Mutations in a nanobody modelled against an acyl carrier protein

The target was an acyl carrier protein from Alphaproteobacteria, and the binder was a nanobody of 124 residues. All structures and outcomes here came from computation, and none was measured.

Target sequence: MNMDTVSERMSRVMAAKMQVAPDRITSSARLDELGATSIDMVETIMALEDEFKVEIPDAAAEKFHTVGDVEAFLSSRERMKRESSETAPGPNLAR

Starting nanobody: QVQLVESGGGLVQAGGSLTLSCVASGRTDSIRAMGWFRQAPGKEREFVAAIIKLNNVTNYADSVKGRFTISRDDAKNTVYLQMNSLKPEETAVYYCAASTSRKNVGIISSYAYWGQGTQVTVSS

Numbering runs sequentially along each chain, without an antibody scheme. The starting design sat against a largely helical surface with a greasy patch and an acidic flank. In the nanobody's CDR2, I52 and L54 packed on target V42, L54 also reached A61, and V57 lay against S38, I39 and V42. R32 in CDR1 paired with target E49 and E55. In CDR3, R102 and K103 lay along target M46 and formed salt bridges, R102 with E49 and D58, and K103 with D50. R102 also hydrogen-bonded to the backbone of target I56.

Mutated positions always refer to the nanobody, and their contact partners to the target. Each mutant was compared with the parent, the best design up to that point.

The first mutant combined R32G and N55G. R32 had bridged to E49 and E55, while N55 in CDR2 had only grazed S38, M41 and V42. The mutant was predicted to bind far less tightly than the parent, with no reliable pose. Lost charge pairing or floppier loops could have been responsible.

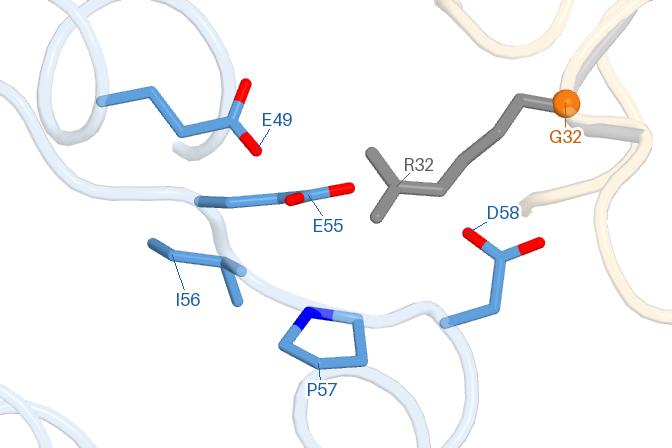
R32G laid onto the parent's pose near target E49, E55 and D58, with the old side chain gray, the new one orange and target residues blue. Dashes in these pictures mark polar contacts in a single prediction; the discussion ignores those that don't recur across predictions.

R32M and N55R replaced the same salt-bridging arginine and lightly touching asparagine. Predicted affinity fell sharply, and the docking was uncertain. Methionine kept length but no charge, and an arginine near the greasy patch probably could not stand in for one beside the glutamates.

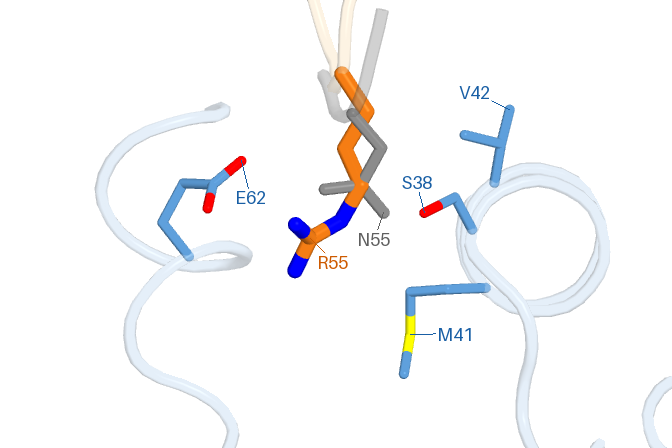
N55R with target S38, M41, V42 and E62.

I31T and V57I changed a CDR1 residue that brushed D58 and a CDR2 residue packed on S38, I39 and V42. The computed verdict was favorable, and this mutant became the parent. Both new residues kept the old partners. N55 gained a hydrogen bond to the S38 backbone, while I52 lost its packing on V42. Isoleucine's extra carbon may have filled the patch better, or threonine may have suited the acidic edge, but neither was tested alone.

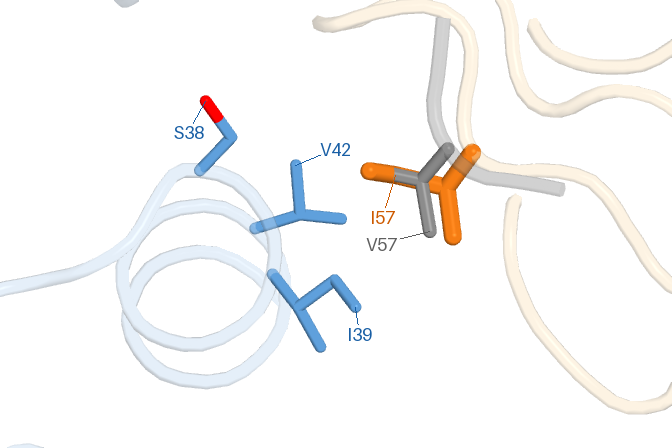
V57I with target S38, I39 and V42.

N55T and R102V came next. N55 now packed on S38 and V42 besides making its hydrogen bond, and R102 held M46, E49, D58 and the I56 backbone. This binder was expected to bind much less avidly than the parent and had no dependable pose. Valine was short and uncharged, so losing the arginine's network was a plausible cause, though threonine could have contributed.

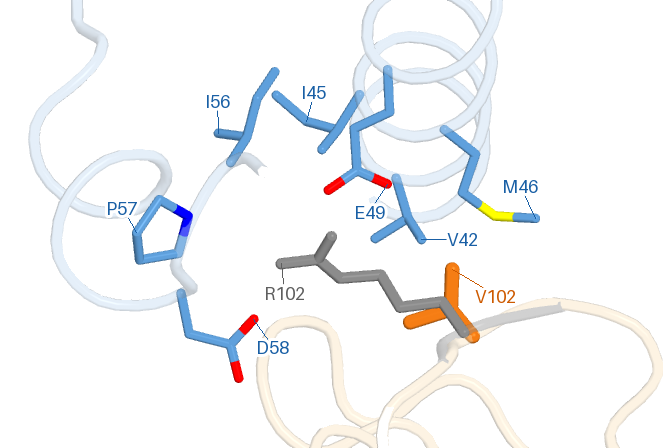
R102V laid onto the parent's pose near target M46, E49, I56 and D58.

R32W was paired with K103R. In this parent R32 bridged only to E55, while K103 lay on M46 and paired with D50. The mutant was predicted to bind far more weakly, and the model could not place it with confidence. Since K103R preserved the charge, the bulky, neutral tryptophan seemed the likelier cause.

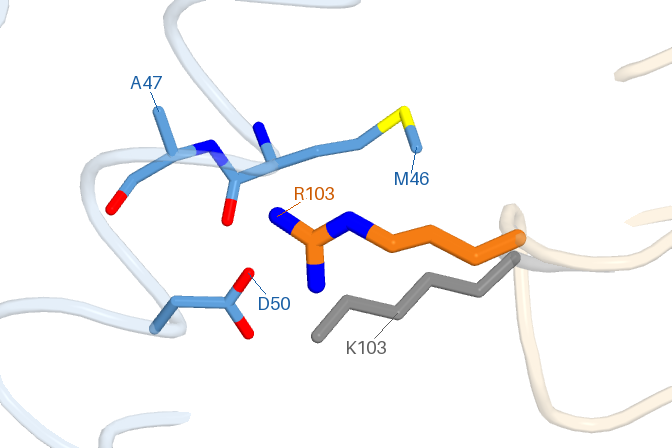
K103R laid onto the parent's pose near target M46, A47 and D50.

R32Y alone exchanged the partner of E55 for an aromatic residue. Modelled affinity dropped steeply, and no clear pose emerged. The cost could now be traced to position 32, where tyrosine presumably lacked the charge and flexible reach that suited the acidic surface.

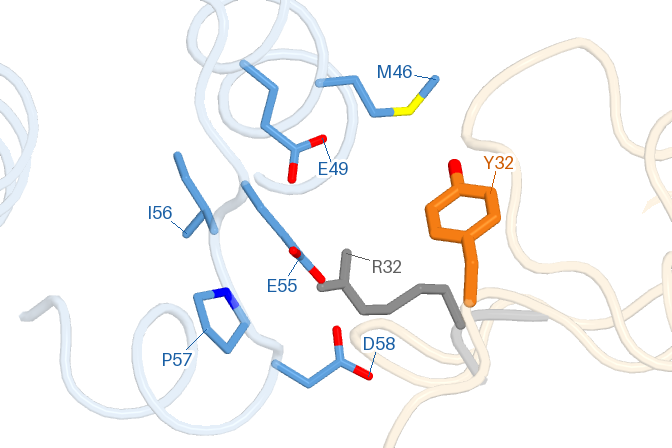
R32Y laid onto the parent's pose near target E49, E55 and D58.

The next mutant carried R32W, K53N, N55Y and R102F. The arginines had made salt bridges, K53 in CDR2 had skimmed D58, and N55 had bonded to the S38 backbone. The predicted verdict was strongly unfavorable, with the pose unresolved. Removing three positive charges opposite an acidic surface probably hurt, and tyrosine's own effect could not be separated.

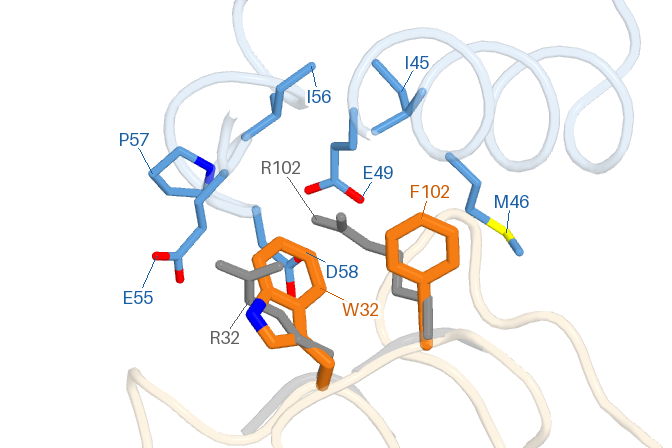
R102F and R32W laid onto the parent's pose near target M46, E49, E55 and D58.

R32P put a proline in place of the arginine that paired with E55. This binder was expected to hold the target far less avidly, and it found no convincing placement. Like tyrosine, proline removed the charge, and its ring may also have distorted CDR1.

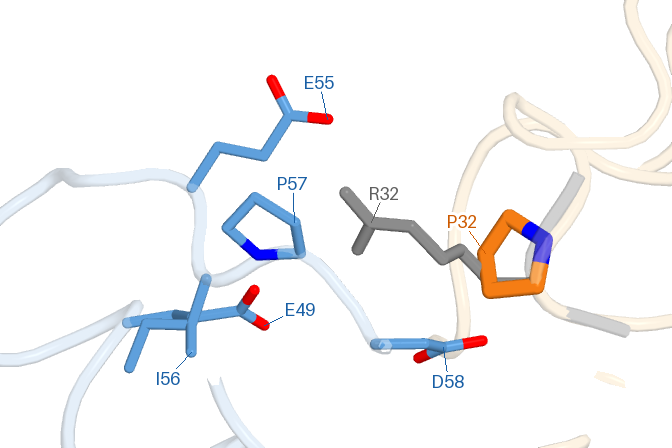
R32P laid onto the parent's pose near target E49, E55 and D58.

N55S and I57Y altered two CDR2 residues that both packed on S38 and V42, with I57 also touching I39. Much looser binding was predicted, without a trustworthy pose. Tyrosine may have been too large for a site that had accepted valine and isoleucine, although serine's share was unknown.

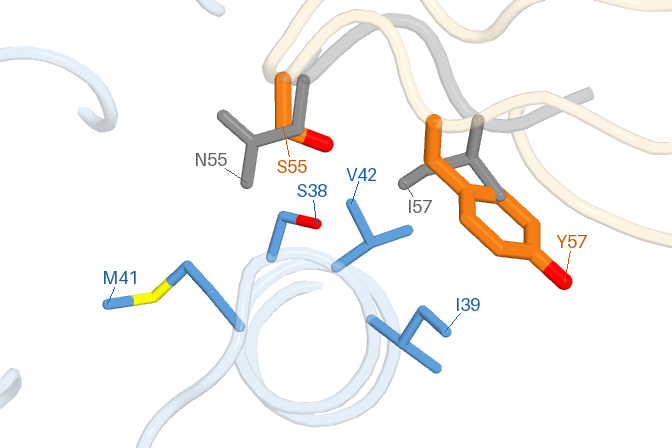
N55S and I57Y with target S38, I39, M41 and V42.

K53R, N55D, I57V and R102Y were made together. They replaced a light contact with D58, the S38 hydrogen bond, the packing on S38, I39 and V42, and the arginine bridging E49 and D58. Predicted affinity decreased greatly, and the docking was unreliable. Losing R102 while adding an aspartate probably worsened the charge match with this acidic target.

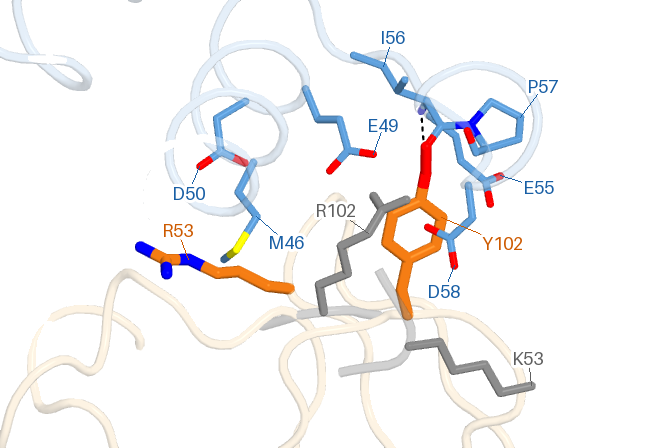
R102Y and K53R with target M46, E49, I56 and D58.

R32E and L54M changed the partner of E55 and a leucine packed on V42, I45 and A61. The computed verdict was heavily unfavorable, and no firm pose was found. Glutamate would be expected to repel E55, which left it unclear whether methionine was tolerated.

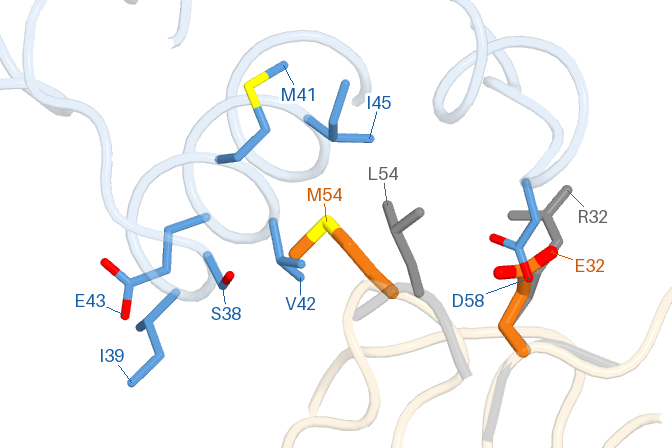
L54M and R32E laid onto the parent's pose, with target V42, I45 and D58.

N55G alone removed the side chain that packed on S38 and V42 and bonded to the S38 backbone. This binder was expected to bind about as avidly as the parent, which was kept. G55 only grazed V42, so the asparagine's contacts apparently added little. That pointed to R32G as the main problem in the first mutant, although the parents differed.

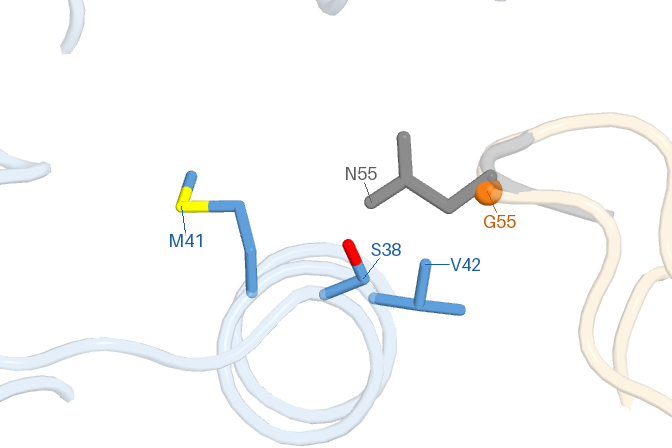
N55G with target S38, M41 and V42.

L54N replaced the leucine resting on V42, I45 and A61 with a polar residue of similar size. The mutant was predicted to bind far less tightly, and its placement was uncertain. An amide would likely give up water there without finding hydrogen-bond partners, suggesting that this spot needed a nonpolar side chain.

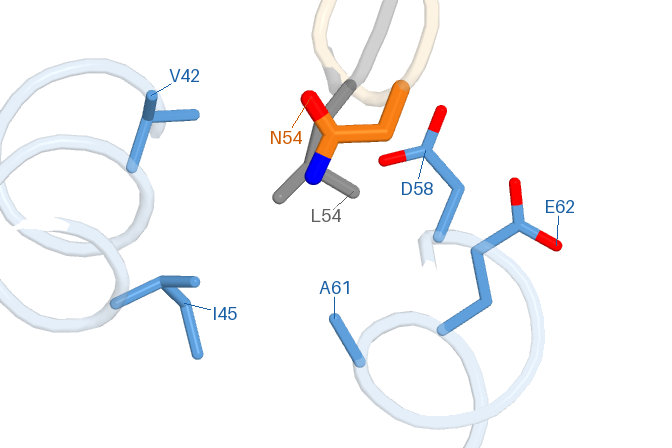
L54N laid onto the parent's pose near target V42, I45 and A61.

N55F exchanged the asparagine on S38 and V42 for an aromatic ring. Predicted affinity rose sharply, and this mutant became the parent. F55 packed on S38, M41 and V42, and L54 gained packing against D58. The ring probably covered greasy surface that neither asparagine nor glycine could use, more than repaying the lost hydrogen bond.

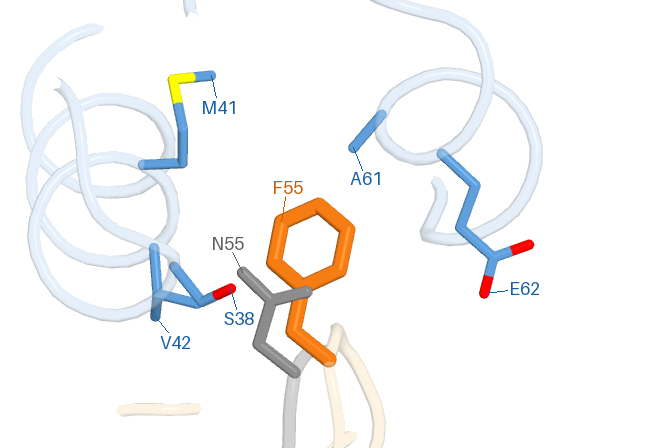
N55F with target S38, M41, V42 and A61.

K53L removed a lysine that only skimmed D58. The modelled verdict was neutral, and the parent stayed. Leucine made the same faint contact, suggesting that a positive charge added little without a close acidic partner.

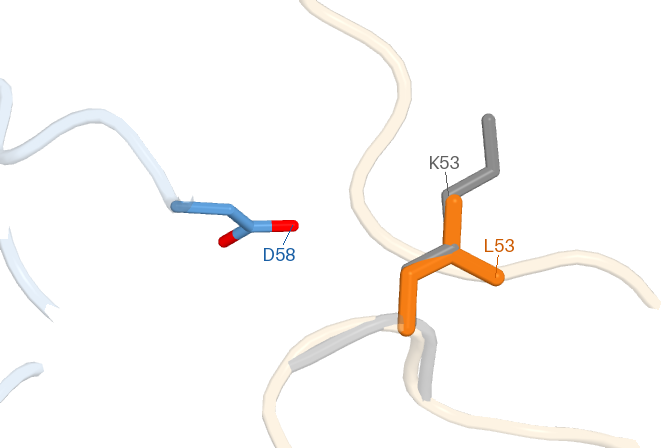
K53L with target D58.

R32H, F55H, I57V and R102H followed. R32 by now only brushed E55, P57 and D58, F55 and I57 covered the patch around V42, and R102 retained its full network. This binder was expected to bind much less avidly, and no credible pose emerged. Histidine, usually uncharged and more polar than phenylalanine, was probably a poor substitute for both the salt bridges and the greasy packing.

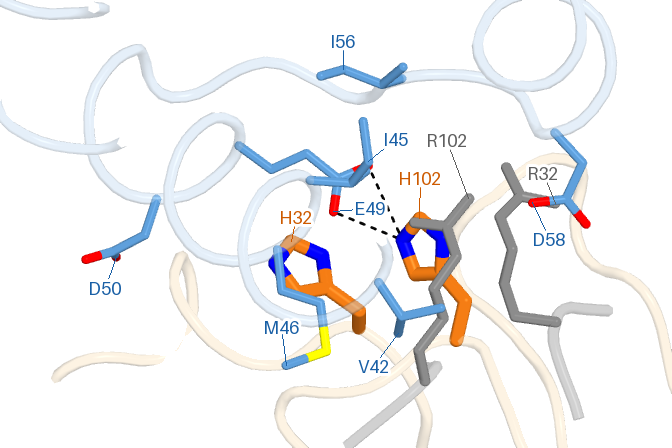
R102H and R32H with target M46, E49, I56 and D58.

K53L, N56S, K103R and I108L were combined. K53 had grazed D58, K103 had held M46 and D50, and neither N56 in CDR2 nor I108 in CDR3 had touched the target steadily. The mutant was predicted to bind more tightly and became the parent. R103 kept the lysine's partners, L53 still grazed D58, and S56 and L108 made no lasting contact. The contacts did not explain the gain. Arginine may have paired better with D50, but it was not tested alone.

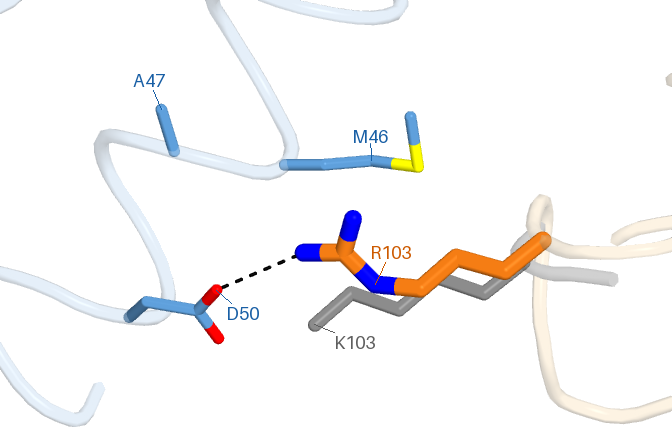
K103R with target M46, A47 and D50.

I52N, L54V, R102K and R103Y were then made together. I52 had lightly touched V42, L54 had packed on V42, D58 and A61, and the arginines had lain on M46 while bridging to E49, D58 and D50. Computed affinity fell steeply, with no settled pose. Tyrosine could not form a salt bridge, lysine offered fewer hydrogen bonds than arginine, and valine had less reach than leucine, so several losses may have added up.

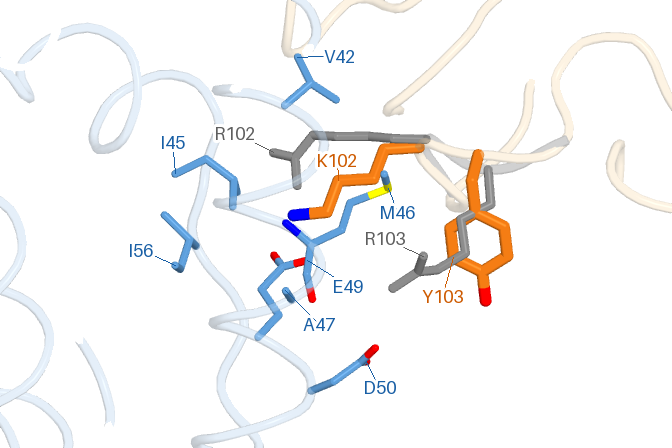
R102K and R103Y laid onto the parent's pose near target M46, E49, D50 and I56.

The best design overall carried I31T, K53L, N55F, N56S, V57I, K103R and I108L. It was predicted to bind far better than the starting nanobody, with a confidently modelled interface.

Final nanobody: QVQLVESGGGLVQAGGSLTLSCVASGRTDSTRAMGWFRQAPGKEREFVAAIILLFSITNYADSVKGRFTISRDDAKNTVYLQMNSLKPEETAVYYCAASTSRRNVGILSSYAYWGQGTQVTVSS

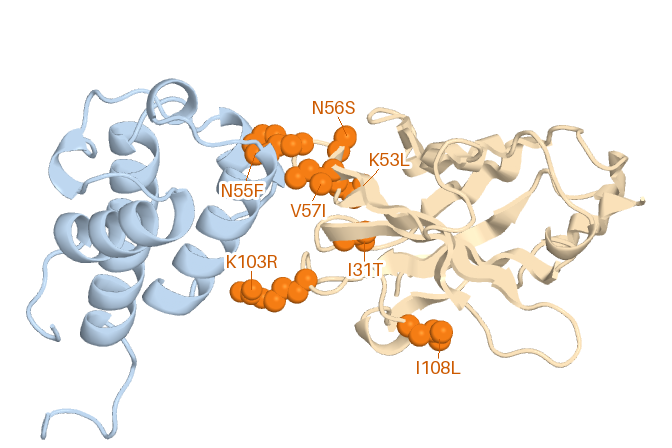
The whole final complex, with the target pale blue, the binder pale orange and side chains that differ from the start as orange spheres.

Against this target, the predictions favored nonpolar CDR2 side chains on the greasy patch and positive CDR3 side chains on the acidic flank. In the final model, binder L54 packed on target V42, D58 and A61, F55 on S38 and M41, and I57 on S38 and I39. Phenylalanine at 55 gave the only gain traced to a single mutation. Binder R102 and R103 lay along target M46, with R102 bridging E49 and D58 and bonding to the I56 backbone, and R103 pairing with D50. Position 103 accepted lysine or arginine, and position 53 accepted lysine or leucine.

The predictions also favored keeping arginine at 32, although its salt bridges faded in later parents and its role remained partly unexplained. The clearest things to avoid were tyrosine or proline there and a polar residue such as asparagine at 54. Every mutant that replaced R102 was predicted to bind far worse, as was the one with tyrosine at 57, though those changes always came with others.